User: The target is divalent-cation tolerance protein CutA from Bythopirellula.

Target sequence: MTSFIQIDTTTASEAEAQQISRGLVEQRLVACAHIIGPVSSIYHWKGQVEEDKEWHCLFKTRESLFNKVADAIRKSHSYKCPKIIALPIIEASEDYLAWMNSELLSDL

Starting nanobody, numbered sequentially: QVQLVESGGGLVQAEGSLRLSCLVSGDVRYVVSLGWYRQAPGKQREFVARILYSGYLTYADSVRGRFTISKDNSKKTLYLQMGSLQPEDTAVYYCRLLTANEYWGQGTQVTVSS

Co-folded model of the target and the binder:
Amino acid sequence: MTSFIQIDTTTASEAEAQQISRGLVEQRLVACAHIIGPVSSIYHWKGQVEEDKEWHCLFKTRESLFNKVADAIRKSHSYKCPKIIALPIIEASEDYLAWMNSELLSDL
Amino acid sequence: QVQLVESGGGLVQAEGSLRLSCLVSGDVRYVVSLGWYRQAPGKQREFVARILYSGYLTYADSVRGRFTISKDNSKKTLYLQMGSLQPEDTAVYYCRLLTANEYWGQGTQVTVSS
């Protein structure tokens, strides 16, 4: 696997997704952000299946930055317990990996 | 400061073998790939073999089955085991490190006599 991950979170509004995504990119905590929405979120809540609109935020970053990204998301996210999950990037093109390295903070 | 130093080149007869080494020194972080390239006189530098950070190996068609790339992280050394050498393998061989930047060694000469 590469040393890179995709971090996923969902927000209740597009404005929130934009705010979180812009902040992370500006801080170089993520190399890029993709906002997908509106999406239908379907889940059980209090014994019933519910459906809501949400916005997916997909971030590309280094595994070593996960805790910093997660902390930044929690500080700006409106949900008390937001989804913050990491998916490994098994492989990516050489030029794309080098680009992410150039856009991200150094760990030192 | 990152430095790459190749060694192990020399003169060898056709069908012979050589092992090239590349010592990587300095504070190297965020490696994308390590590889070998070669340049014959009057020709452009060409790809030979590469190891991605993931461990995935890639070889040029002209060397597949004859050359083996490997690394030893504890010794910070990249290797190229070259077998069944032919005169057309004669070139200067360069080590390449890719991070956010591209680093090259100064090269080591390999000469294959017929």

Model: All structures and binding changes described here are a model's predictions rather than experimental observations.

User: What happens with R29F and A100D in the nanobody?

Model: The pair is predicted to diminish binding. R29 in CDR1 rests against target L108, and A100 in CDR3 against target N101 and S102. The variant cannot be placed reliably, so neither swap can be singled out.

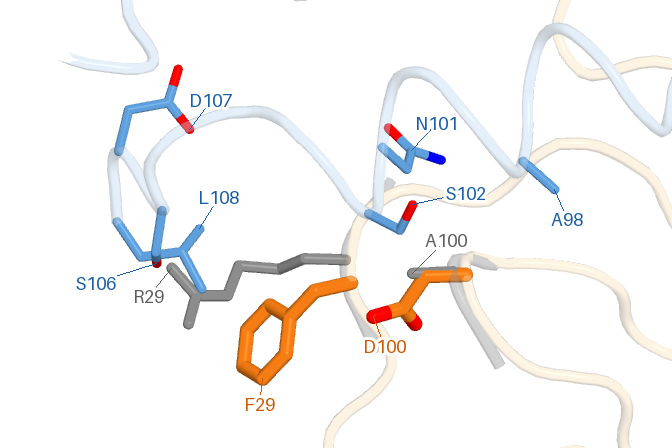
R29F and A100D near target N101, S102 and L108, with old side chains gray, new ones orange and target residues blue. These views use one predicted model apiece and draw its polar contacts as dashes; the text counts only contacts that most of the models share.

User: And Y30F?

Model: Predicted binding diminishes. Y30 in CDR1 lies against target R62, S106 and D107, hydrogen-bonding to D107 and, through its own backbone, to N101. Phenylalanine yields no dependable pose, suggesting that the hydroxyl matters in these polar surroundings.

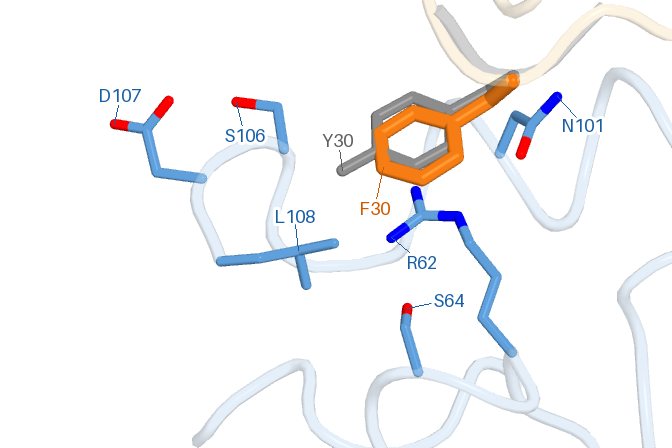
Y30F near target R62, N101, S106 and D107.

User: What about Y53F, in CDR2?

Model: This is predicted to boost binding, and it becomes the incumbent. The tyrosine touches target T2 and S3, whereas phenylalanine settles against F4, E91 and L97, a partly hydrophobic patch that probably suits a plain ring. Binder V31 also gains hydrogen bonds to target T2, though R29 and S54 lose contacts.

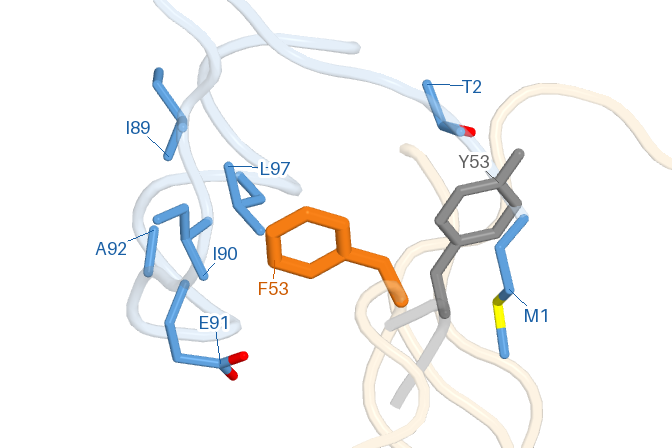
Y53F near target T2, E91 and L97.

User: Next, R29E, Y30K and R96Y?

Model: Together they are predicted to diminish binding sharply. They replace a glancing contact with target S106, the ring lying against target R62, and a CDR3 arginine that forms a salt bridge with target E94. Either of the last two losses could be costly, but no trustworthy pose emerges.

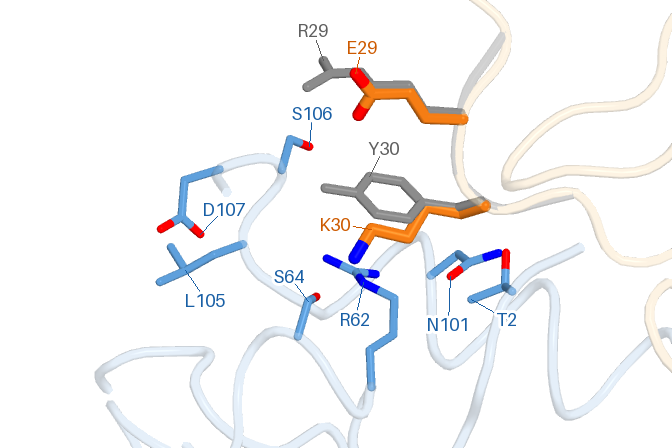
R29E and Y30K overlaid on the earlier pose, near target R62, S106 and D107.

User: How do R50K and I51F fare?

Model: They boost predicted binding and are carried forward. In CDR2, K50 preserves the arginine's salt bridge to target E94, while F51 only grazes target M1, which isoleucine contacts more fully. Several nearby contacts disappear, so the gain has no obvious explanation.

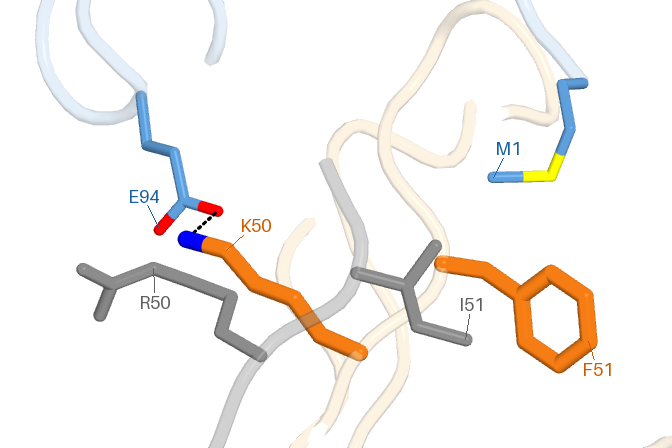
R50K and I51F near target M1 and E94.

User: What does S54G do?

Model: It is predicted to diminish binding. Serine brushes target M1, glycine brushes M1 and T2, and binder V31 regains a backbone hydrogen bond with T2. These contacts don't explain the loss, although glycine may loosen CDR2.

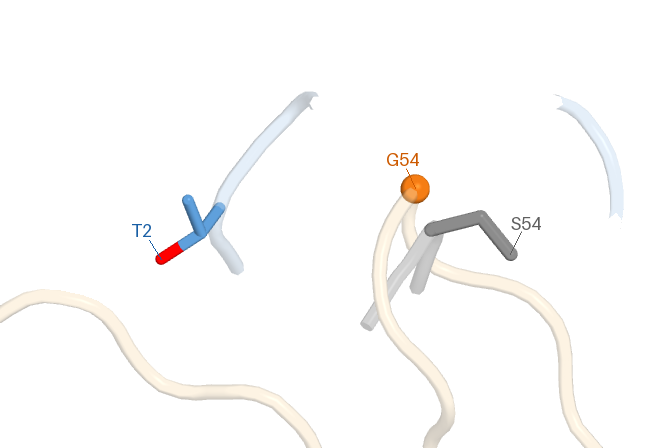
S54G near target T2.

User: And Y30V, S33H and F53K together?

Model: Binding is predicted to diminish greatly. Both aromatic rings go, as does the serine that hydrogen-bonds to target E94, and the model finds no convincing arrangement. Lysine seems ill suited to target F4 and L97, but its effect isn't isolated.

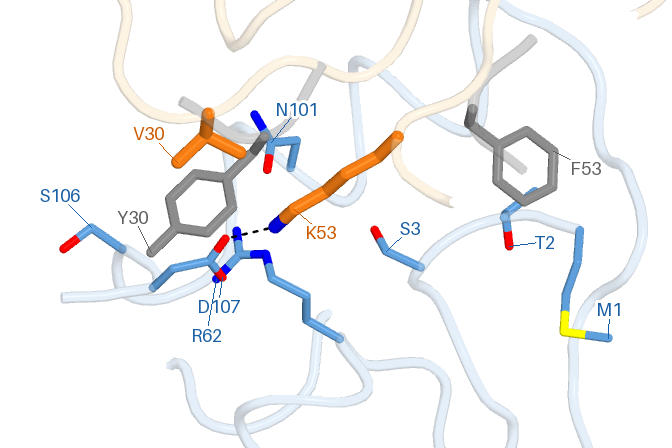
Y30V and F53K near target T2, R62 and N101.

User: What about L52V with S54T?

Model: A boost in binding is predicted, making this the incumbent. V52 still skims target M1 but leaves E91, while T54 adds a light touch on target I90. Binder Y30 gains contact with target D107. These β-branched residues might steady CDR2, though neither earns the credit alone.

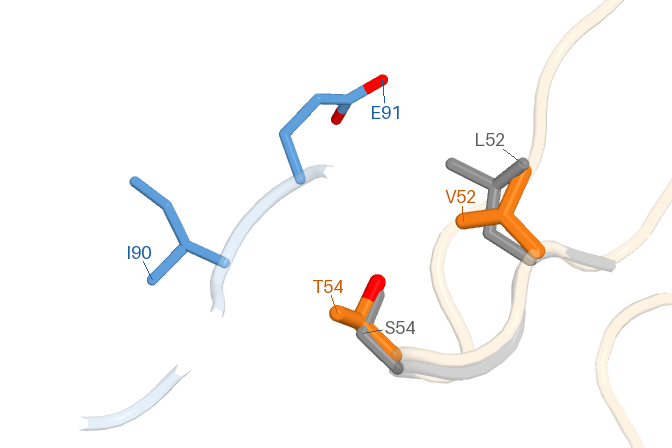
L52V and S54T near target I90 and E91.

User: How about T99H, in CDR3?

Model: The swap diminishes predicted binding. Threonine sits lightly by target A98 and N101. Histidine presses against N101, but binder Y30 loses its hydrogen bond to the target's D107 backbone, so the larger side chain may disturb CDR1.

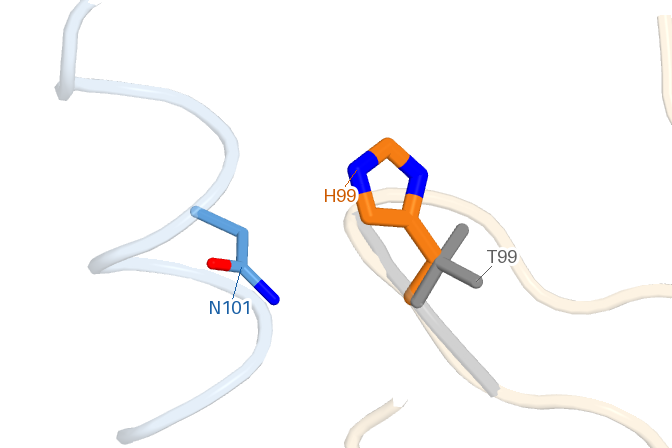
T99H near target N101.

User: And R29S, F53Y and A100E?

Model: These are predicted to diminish binding severely. In the incumbent, R29 meets target L108, F53 nestles among target F4, I89, E91 and L97, and A100 meets target N101 and S102. The variant's placement is too uncertain to show which swap matters.

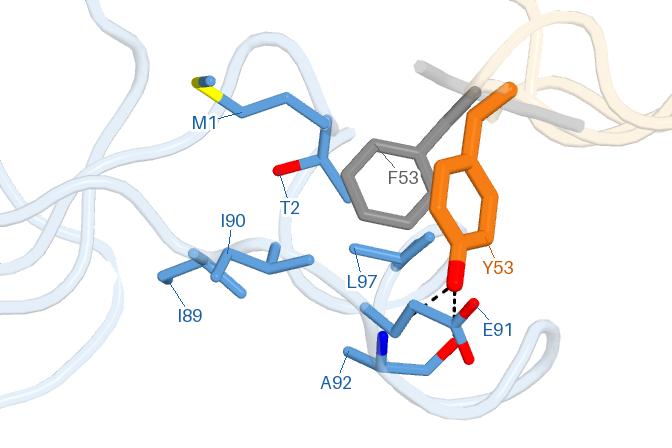
F53Y near target I89, E91 and L97.

User: What comes of F53L and G55I?

Model: Predicted binding is greatly diminished, and no reliable pose remains. Leucine is hydrophobic but may not cover target F4 and L97 as the ring does. Alternatively, isoleucine may not fit where glycine skims target M1.

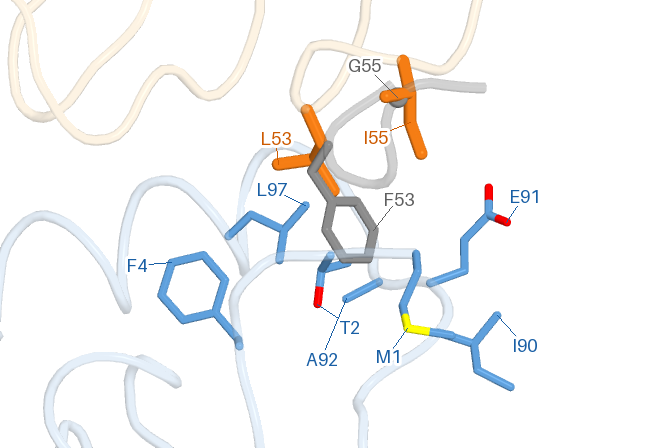
F53L and G55I near target M1, F4 and L97.

User: What about V52Y and T99Y?

Model: They are predicted to diminish binding. Y52 reaches target E94 instead of M1, and Y99 forms hydrogen bonds with target R62, N101 and D107. Binder Y30, however, shifts toward target F4 and S64, losing S106 and its bond to the D107 backbone. The new contacts apparently fail to compensate.

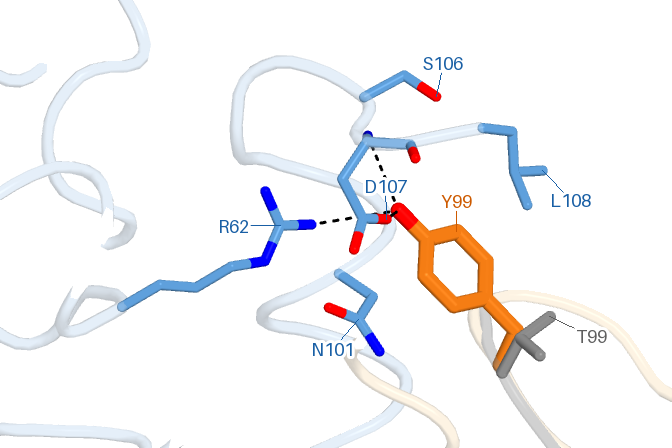
T99Y near target R62, N101 and D107.

User: And G55Y alone?

Model: It sharply diminishes predicted binding, leaving no credible pose. Glycine lies at the edge of target M1, and this CDR2 position may need its small size or backbone freedom, which would also fit the variant containing G55I.

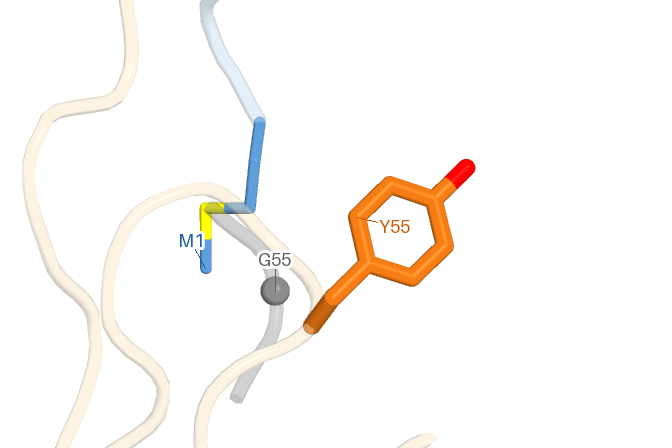
G55Y overlaid on the earlier pose, near target M1.

User: What does F51D do?

Model: Binding is predicted to diminish steeply. By now F51 rests against target M1, and with aspartate the complex cannot be modelled with confidence. A charge probably suits neither that methionine nor the nanobody's own packing.

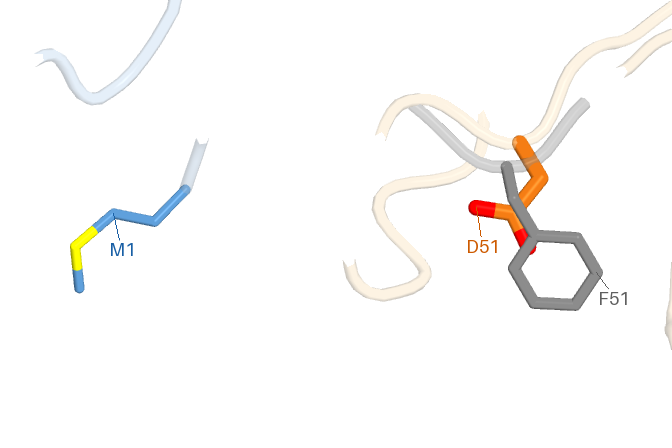
F51D near target M1.

User: Next, D27S and T99F?

Model: The model predicts greatly diminished binding. Position 27 in CDR1 has no lasting target contact either way, and F99, like threonine, only grazes target A98 and N101. Binder Y30 loses target S106 and its D107 backbone bond. That bond vanishes with every ring tried at 99, hinting that bulk there unsettles Y30, though D27S may contribute.

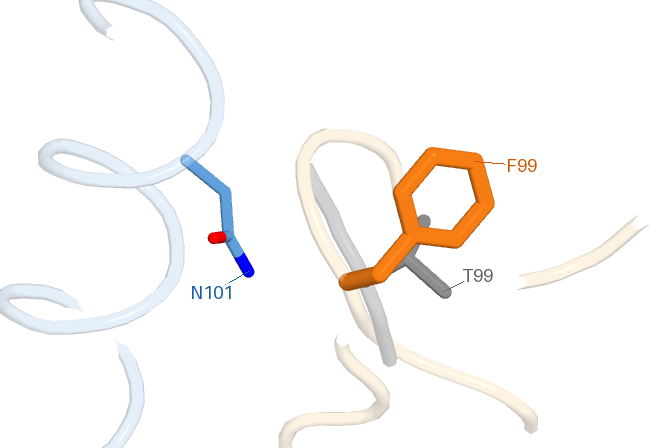
T99F near target N101.

User: How do V32P and K50Y fare?

Model: They are predicted to diminish binding heavily. V32 in CDR1 lies against target E94 and L97, and K50 pairs with E94's charge. Proline could distort the loop and tyrosine cannot form that salt bridge, but there is no dependable pose to check either idea.

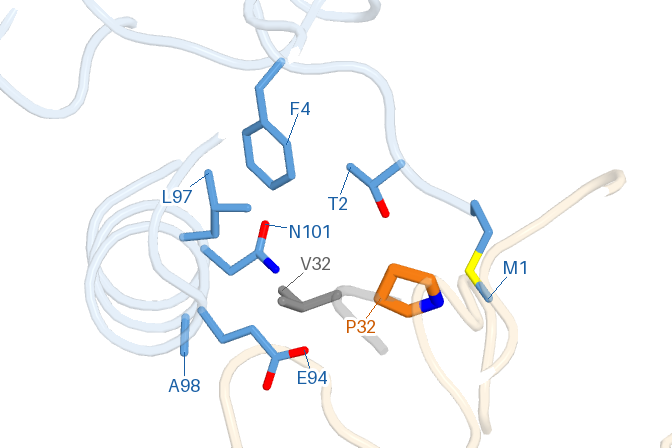
V32P overlaid on the earlier pose, near target E94 and L97.

User: And S33V, Y56Q and T58K?

Model: This variant is predicted to boost binding and takes over as incumbent. V33 trades serine's hydrogen bond to target E94 for close packing against it. In CDR2, position 56 still has no steady target contact, K58 edges up to target E91, and F51 loses target M1. Packing or charge attraction could help, but the swaps aren't separated.

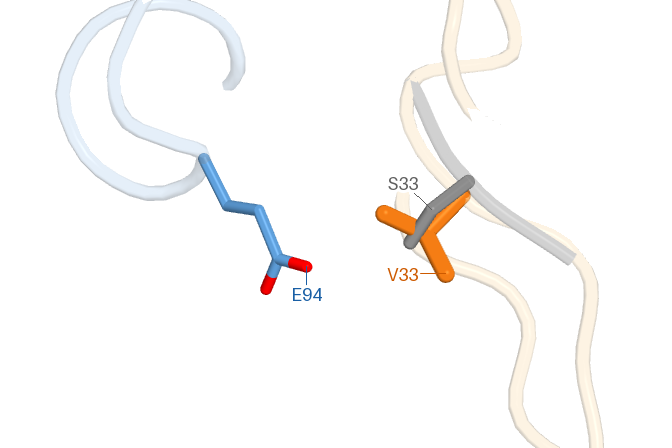
S33V near target E94.

User: What about Y30H with F53Y?

Model: A large drop in binding is predicted. H30 hydrogen-bonds to target R62 but loses T2, S106 and the D107 backbone bond. Y53 makes hydrogen bonds to the target backbone from I89 to A92, while losing its own backbone bond with T2. The added bonds seemingly don't offset the losses.

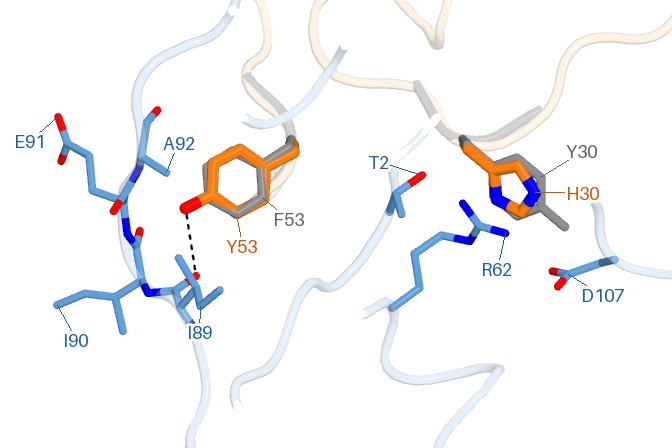
Y30H and F53Y near target T2, R62, I89 to A92 and D107.

User: Which design comes out best?

Model: The incumbent, carrying S33V, R50K, I51F, L52V, Y53F, S54T, Y56Q and T58K. It is predicted to bind far better than the start, with moderate confidence in the modelled interface.

Final sequence: QVQLVESGGGLVQAEGSLRLSCLVSGDVRYVVVLGWYRQAPGKQREFVAKFVFTGQLKYADSVRGRFTISKDNSKKTLYLQMGSLQPEDTAVYYCRLLTANEYWGQGTQVTVSS

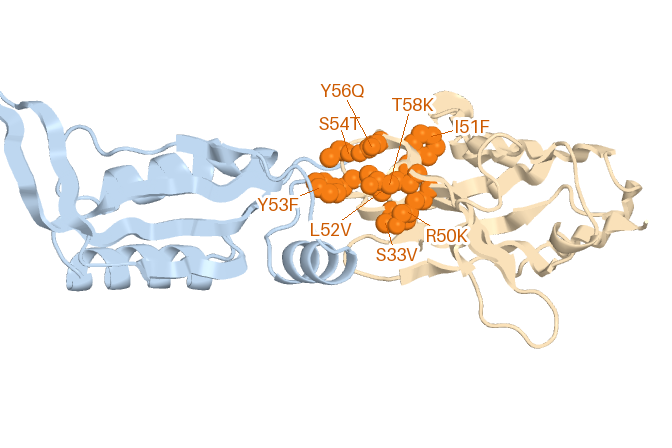
The final complex, with the target pale blue, the binder pale orange and side chains that differ from the start as orange spheres.

User: What does this target want from a binder?

Model: The predictions favor phenylalanine at binder position 53, against target F4, I89, E91 and L97, and tyrosine at 30, against target R62 and S106 with hydrogen bonds to N101 and the D107 backbone. Target E94 is met by positive charges from binder K50 and R96, with nonpolar V32, V33 and L98 around it. Small binder A100 sits against target N101 and S102, although it is never changed alone.

They also favor keeping glycine at 55, a hydrophobic residue at 51 and threonine at 99. Avoid replacing Y30, glycine at 54, aspartate at 51, and bulky side chains at 55 or 99. Extra hydrogen bonds do not reliably boost predicted binding when existing contacts are lost in exchange.